# A helical minibinder against a Bacillaceae dehydratase

The starting design is a 65-residue helical minibinder, and modelling finds no convincing way to seat it on its target, a dehydratase from Bacillaceae.

Target sequence: MGVDRYWDDYNVGEIFTTTGRTVTDSDIRMFFGATDASHPAHVDAEYCKQHPFGKIVVPGALTIGIVDGFVLRDVVSQRLKIAHYGYDKIRFLRPVCPGDTIFLEVKVLDKKERNEEFGVVTFEYKVKNQKNESVAIIHDLQMIEKRQVKEK

Starting binder: QKSLSEEFQEFMQKYFDLYEQLAEAEDDEDDPEDDEEERIDIRDEMVELERKNPEFFKWIMLLFI

Predicted complex (target, then binder):
Amino acid sequence: MGVDRYWDDYNVGEIFTTTGRTVTDSDIRMFFGATDASHPAHVDAEYCKQHPFGKIVVPGALTIGIVDGFVLRDVVSQRLKIAHYGYDKIRFLRPVCPGDTIFLEVKVLDKKERNEEFGVVTFEYKVKNQKNESVAIIHDLQMIEKRQVKEK
Amino acid sequence: QKSLSEEFQEFMQKYFDLYEQLAEAEDDEDDPEDDEEERIDIRDEMVELERKNPEFFKWIMLLFI
């Protein structure tokens, strides 16, 4: 069933982690097919050999898309009314390469009421790799349905 | 003795660690106990690394395309 949390059910300061996902060459190729994002650093291993780092790097925008996949599965409900309100911060801290496994360390930074039906939760995601290094930090704002007051 | 690749890896590690520290320190700007001098010191160290290592810094920029 996945996550089934109303706005009311998040606690400021709570921390939890998601499961991991290995990023692959296939992910990059599907992303390129959808977006035309074709910088040689993402698709051309011979080009990358000229760089002292020497490896293909995953596009930062693809990493953001993969993060949203974690969010939809492990952070917010797919049943409740949810809207992705926006991002306040995105910082790419370390490169991600095909074969890396990433996961999120999620922290609830803040909650603000919007009206009787919705509130906004601000999440911090530390996107971590298999070495437990932070590869990105994201502040994500999700507008989430509130529990409705029962009669009586 | 160190290869170019090993020198670049050492530079990367130091630079990435400072960048992460700066990103986390930026979140503290609203804290009454915030230390703005700490953020300034981190930025100054990063800028000095960039100035002393212009070719490595150019390579860093390409990792985040």

Every structure here, and every gain, loss or tie, is computed rather than measured. Each mutant is compared with the parent, the best design so far, and all swaps are in the binder.

## The surfaces of helices 1 and 3

The first mutant swaps Leu62 to Ile in helix 3, where the unsettled parent offers no contacts to read. Predicted affinity is essentially unchanged. Ile62 is modelled against target His51, but this similar side chain brings no advantage, and Leu stays.

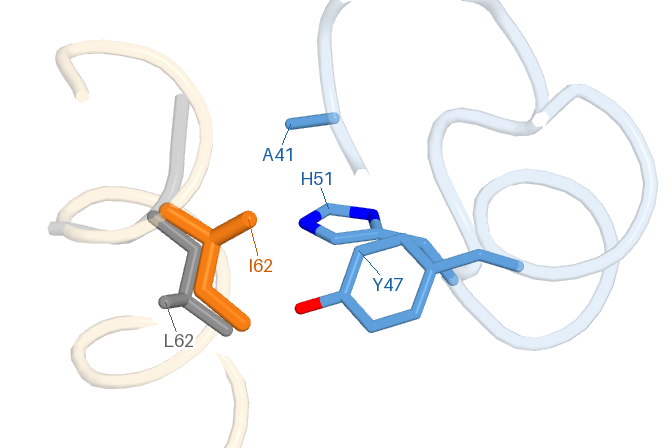
Leu62 to Ile near target Ala41, Tyr47 and His51, with the old side chain gray, the new one orange and target residues blue. In every panel, a dashed line is a polar contact in that particular model; a bond that most other predictions lack is treated as absent in the text.

Next comes Phe16 to Ala in helix 1, again without a reliable starting position. Predicted affinity rises, and this mutant becomes the parent. The binder now has a defined pose, with Ala16 against target Arg94. Removing the bulky ring probably lets the helix approach that loop.

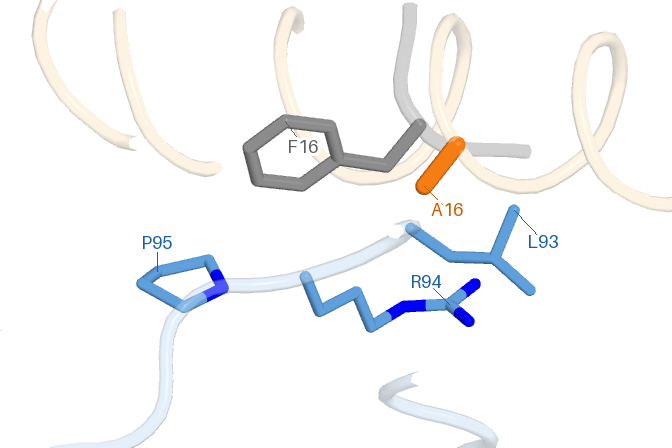
Phe16 to Ala beside target Leu93, Arg94 and Pro95.

## Contacts around target Phe92 to Pro95

Met12 to Leu is paired with Phe64 to Glu. In the parent, Met12 touches target Phe53 and Pro95, while Phe64 lies along target Phe92, Leu93, Arg94 and Pro95. The pair is predicted to impair binding, and the pose becomes uncertain. A carboxylate on this largely nonpolar patch is a plausible cause, though the Leu may contribute.

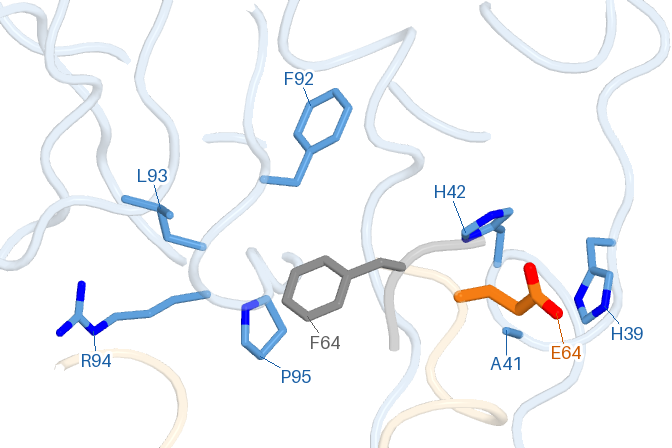
Phe64 to Glu near target His42 and Phe92 to Pro95.

Glu26 to Asp and Phe64 to Tyr alter that same ring and a side chain that forms salt bridges with target Lys89 and Arg91. Predicted affinity falls, leaving no dependable pose. Asp may be too short for the bridges, or the added hydroxyl may fit poorly.

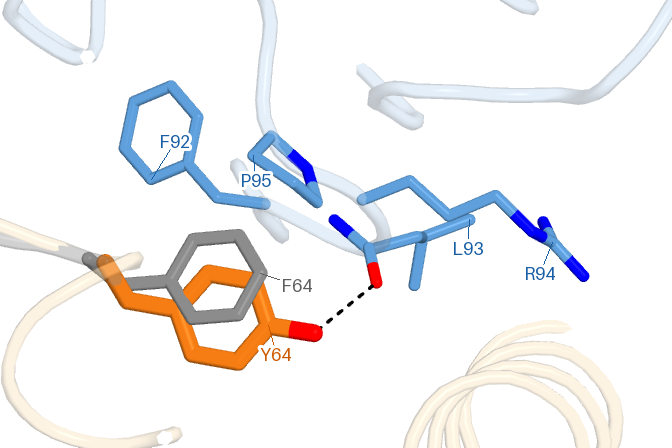
Phe64 to Tyr beside target Phe92, Leu93, Arg94 and Pro95.

Another mutant combines Tyr19 to Ile, Glu20 to Val, Glu24 to Asp and Phe64 to Trp. Tyr19 rests on target Arg91 and Leu93; Glu20 contacts target Leu93, Arg94 and Ser134; Glu24 pairs with target Lys126; and Phe64 covers its usual patch. Predicted affinity is much lower, and the binder has no settled position. Lost polar contacts and two β-branched residues, which helices tolerate poorly, could both matter.

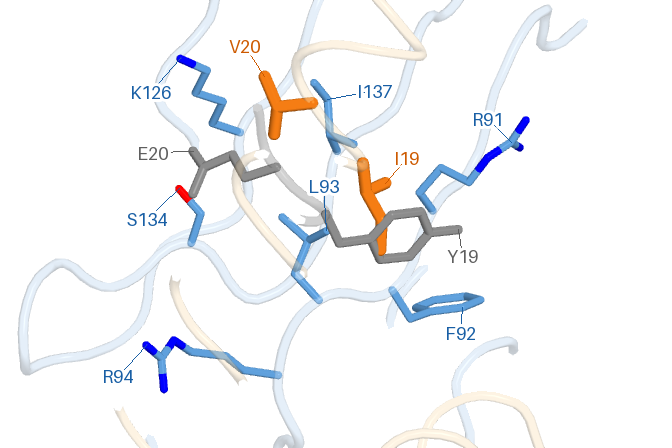
Tyr19 to Ile and Glu20 to Val near target Arg91, Leu93, Arg94 and Ser134.

Leu63 to Lys replaces a side chain nestled against target His51, Phe53 and Pro95. The swap is expected to reduce affinity. The pose again becomes unreliable, suggesting that these rings suit a hydrophobic neighbour better than a charged one.

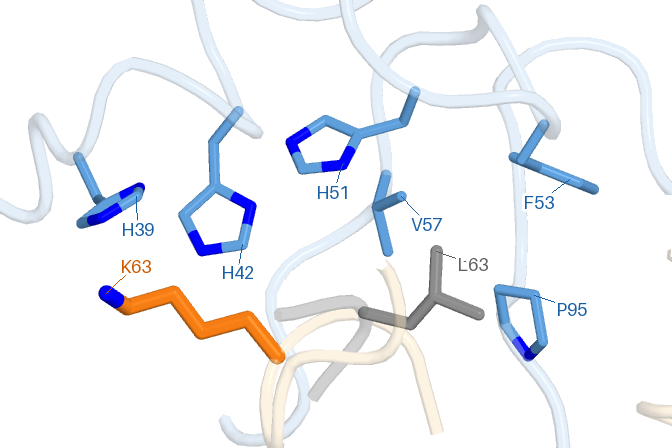
Leu63 to Lys among target His51, Phe53 and Pro95.

Tyr19 to Lys comes with Ile60 to Tyr. Tyr19 leans on target Arg91 and Leu93, whereas Ile60 has no consistent partner. Predicted affinity rises sharply, making this the new parent. Lys19 still touches Leu93 and hydrogen-bonds to the target backbone at Phe92, while Tyr60 bonds to the backbone at Leu93. Binder Gln13 also engages target Arg94, although Phe64 loses touch with Pro95. Holding this backbone from both helices may explain the gain, which cannot be assigned to either swap alone.

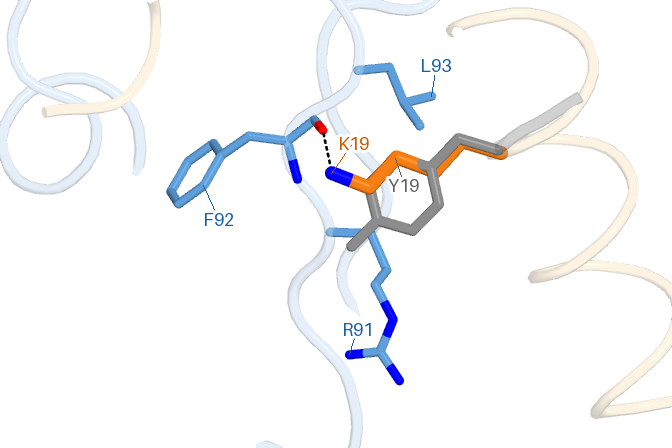
Tyr19 to Lys beside target Arg91, Phe92 and Leu93.

## The target's histidine loops and neighbouring strands

Ser5 to Leu changes a residue that hydrogen-bonds to the backbone of target Pro52. Predicted affinity is lower. Leu5 touches the proline but has no hydroxyl to offer, and binder Phe8, Met12 and Gln13 lose contacts. Ser probably helps position the start of helix 1.

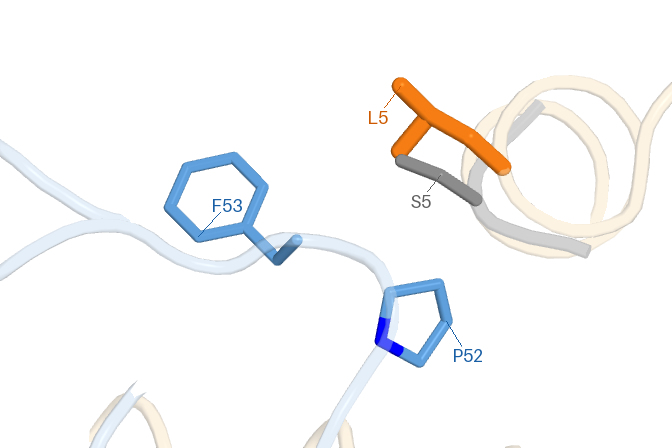
Ser5 to Leu next to target Pro52 and Phe53.

Glu20 to Trp accompanies Phe64 to Leu. Glu20 touches target Leu93, pairs with Arg94 and hydrogen-bonds to Ser134; Phe64 covers target Phe92 to Arg94. The combination is predicted to be strongly deleterious. Trp20 spreads over target Leu93, Lys126 and Ile137, while Leu64 reaches Pro95 but leaves Leu93. The new packing apparently cannot replace the lost polar bonds and phenyl ring.

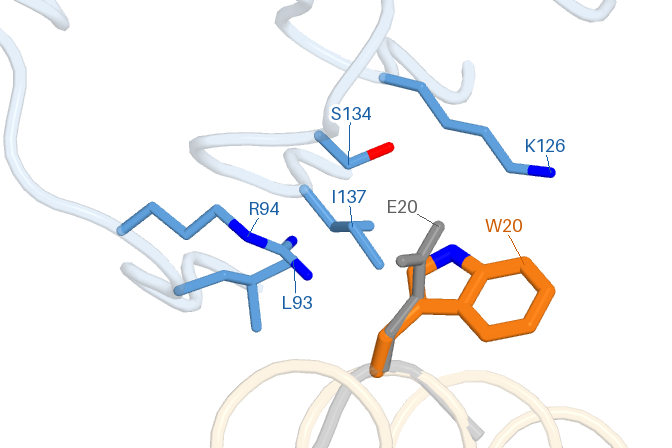
Glu20 to Trp among target Leu93, Arg94, Lys126, Ser134 and Ile137.

Glu24 to Leu and Ile65 to Gln change, respectively, the salt-bridge partner of target Lys126 and a terminal residue resting on target His39. Together they are predicted to be neutral, so the parent stays. Leu24 lies against Lys126, and Gln65 adds a hydrogen bond to His39. The effects may each be small, or may cancel.

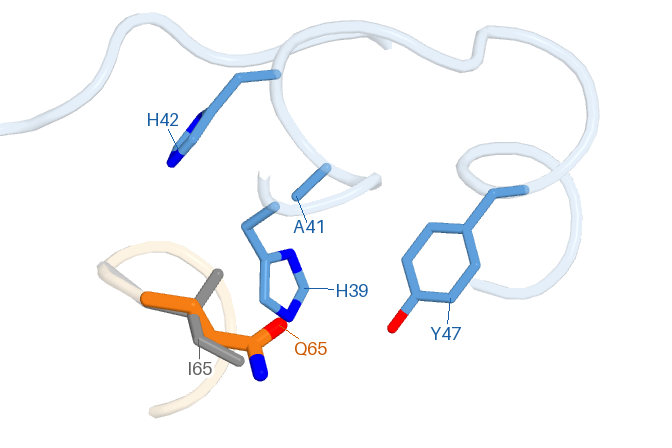
Ile65 to Gln near target His39, His42 and Tyr47.

Phe8 to Trp, Ala23 to Ser, Glu24 to Met and Leu63 to Ala come together. Phe8 sits on target His51, Pro52 and Phe53, and Leu63 on His51, Phe53 and Pro95. Ala23's backbone bonds to target Lys89, and Glu24 pairs with Lys126. Predicted affinity falls steeply. Trp8 keeps its partners and Ser23 adds a bond to Lys89, but Met24 disengages and Ala63 retains only Pro95. Thinner packing at 63 is one likely cost, as is binder Ser5 losing its hydrogen bond.

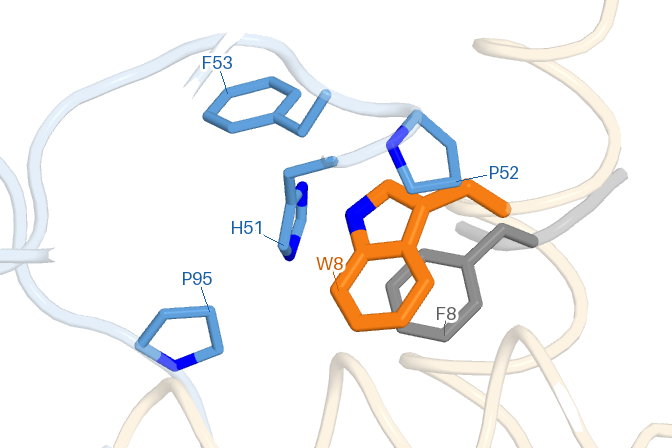
Phe8 to Trp against target His51, Pro52 and Phe53.

The next mutant carries Glu20 to Lys, Ala23 to Pro, Glu26 to Tyr and Phe64 to Val. The old residues engage, in order, target Leu93, Arg94 and Ser134; Lys89; Lys89 and Arg91; and Phe92 to Arg94. These swaps are expected to reduce affinity greatly. The binder shifts: Lys20 only packs on Leu93 and Ile137, Pro23's backbone bonds to Arg91, and Tyr26 finds no lasting partner, though Val64 keeps its neighbours. Removing acids from opposite a basic surface is probably costly, and proline may distort the helix.

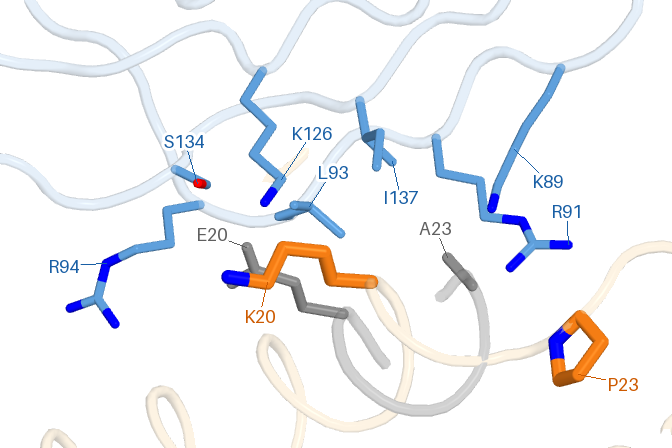
Glu20 to Lys and Ala23 to Pro near target Lys89, Arg91, Leu93 and Arg94.

Leu4 to Phe, Gln13 to Trp, Asp17 to Tyr and Trp59 to Thr span both helices. Leu4 touches target Pro52, Gln13 hydrogen-bonds to target Arg94 and Glu133, and Asp17 pairs with Arg94. Trp59 lies on target His51 and Pro52, with its backbone bonded to His51. Predicted affinity is far lower. Phe4 and Thr59 touch Pro52, but Trp13 and Tyr17 only graze the target. Losing polar partners for Arg94 and cover over His51 could each contribute.

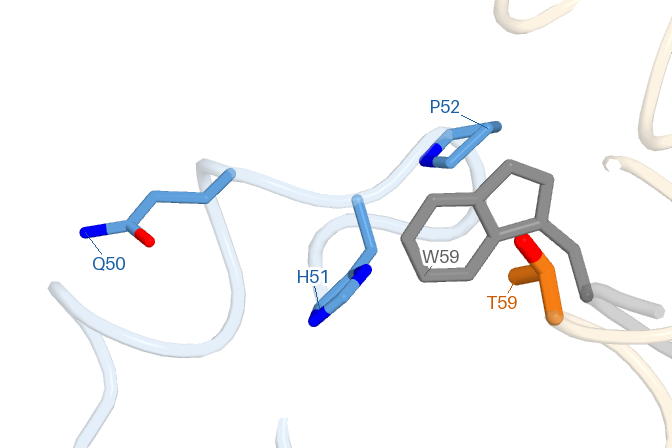
Trp59 to Thr beside target Gln50, His51 and Pro52.

## Helix 3 and the binder's tail

Phe64 to Tyr now appears alone, at the ring covering target Phe92, Leu93 and Arg94. It is predicted to impair binding severely. Tyr64 hydrogen-bonds to the backbone at Leu93 and Arg94 but stops packing on Leu93, and binder Gln13 loses its packing on Arg94. The site seems closely fitted to a plain phenyl ring, consistent with the predicted losses in every mutant that changes it. Extra hydrogen bonds need not mean a better fit.

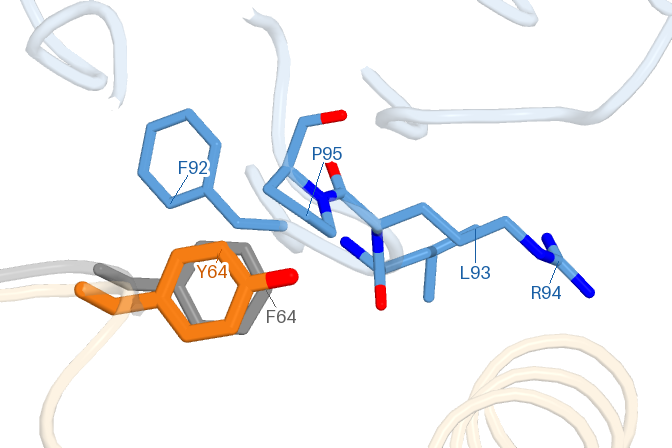
Phe64 to Tyr along target Phe92 to Pro95.

Trp59 to Tyr changes the ring lying on target His51 and Pro52. Predicted affinity holds level, and Trp stays. Tyr59 preserves both the packing and the backbone bond to His51, so a smaller aromatic appears sufficient.

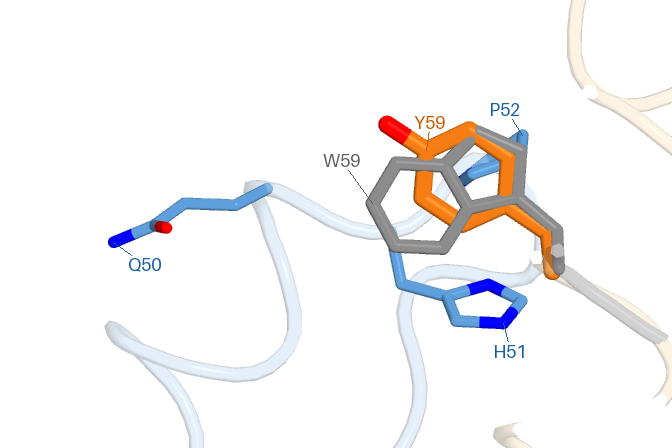
Trp59 to Tyr beside target Gln50, His51 and Pro52.

Trp59 to Tyr returns with Asp44 to Arg, Leu62 to Glu and Ile65 to Gln. Trp59 covers target His51 and Pro52, Leu62 brushes His51, Ile65 rests on target His39, and Asp44 in helix 2 has no regular partner. The set is expected to enhance affinity, and all four swaps are carried forward. Gln65 hydrogen-bonds to His39 and, through its backbone, to target His42, while binder Phe64 regains Pro95. The other swapped positions keep their contact patterns. A better-anchored tail may help, but Gln65 appeared earlier in a neutral pair, so the contacts do not fully explain the gain.

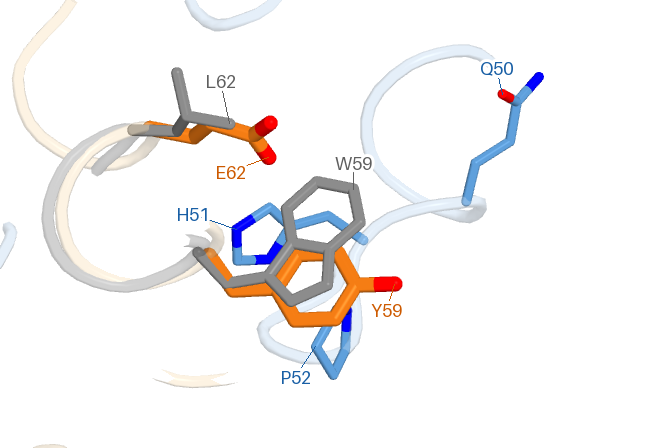
Trp59 to Tyr and Leu62 to Glu near target Gln50, His51 and Pro52.

## The end of helix 1

Ala23 to Val is paired with Asp27 to Ser. Ala23's backbone bonds to target Lys89, while Asp27 pairs with Lys89 but sits near the like-charged target Glu124. Predicted affinity is about the same, and the parent stays. Val23 packs on target Arg91 and Ile137, Ser27 makes only glancing contact, and binder Glu26 loses its bridge to Arg91. Added packing and reduced repulsion may offset the lost polar bonds.

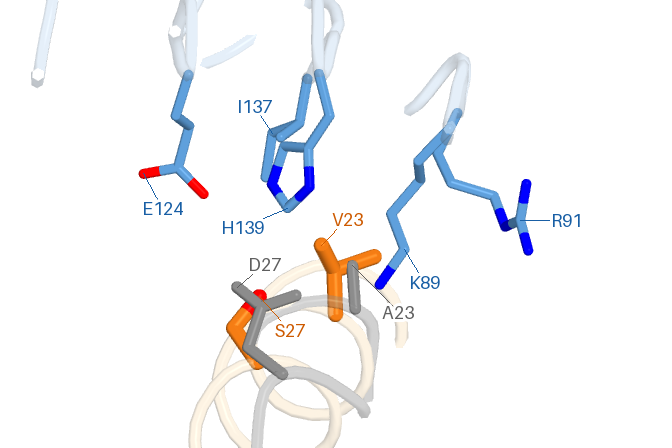
Ala23 to Val and Asp27 to Ser near target Lys89, Arg91, Glu124 and Ile137.

## What the target wants from a binder

The best design carries Ala16, Lys19, Arg44, Tyr59, Tyr60, Glu62 and Gln65. It has a confidently modelled interface and far higher predicted affinity than the start.

Final binder: QKSLSEEFQEFMQKYADLKEQLAEAEDDEDDPEDDEEERIDIRREMVELERKNPEFFKYYMELFQ

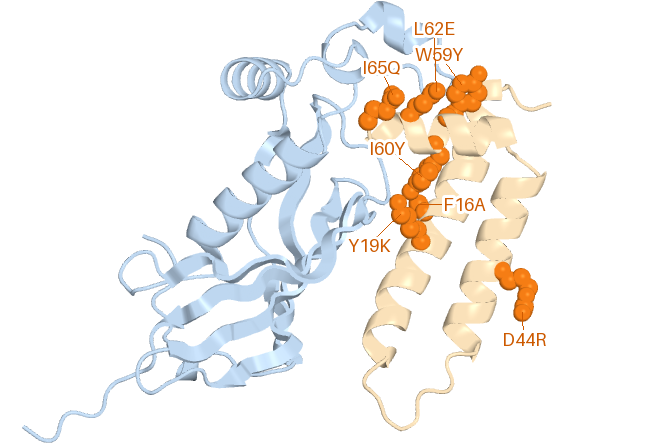
The final complex, with the target pale blue, the binder pale orange and side chains that differ from the start as orange spheres.

The predictions favor a close fit around target Phe92 to Pro95: a small residue at binder position 16, Phe at 64, and backbone hydrogen-bond partners such as the Lys19 and Tyr60 pair. Around target His51, Pro52 and Phe53, they favor hydrophobic Leu63, an aromatic at 59 and Ser5's hydroxyl, with binder Leu4, Phe8 and Met12 completing the modelled packing.

Binder Gln13, Asp17, Glu20 and Glu26 supply polar partners for target Arg94, Ser134, Lys89 and Arg91, though their value is inferred only from combined swaps. Positions 23, 24, 27, 62 and 65 look more tolerant. The predictions argue against bulk at 16, charge at 63, a nonpolar replacement for Ser5, stripping acids from opposite the target's basic residues, and even an added hydroxyl on Phe64.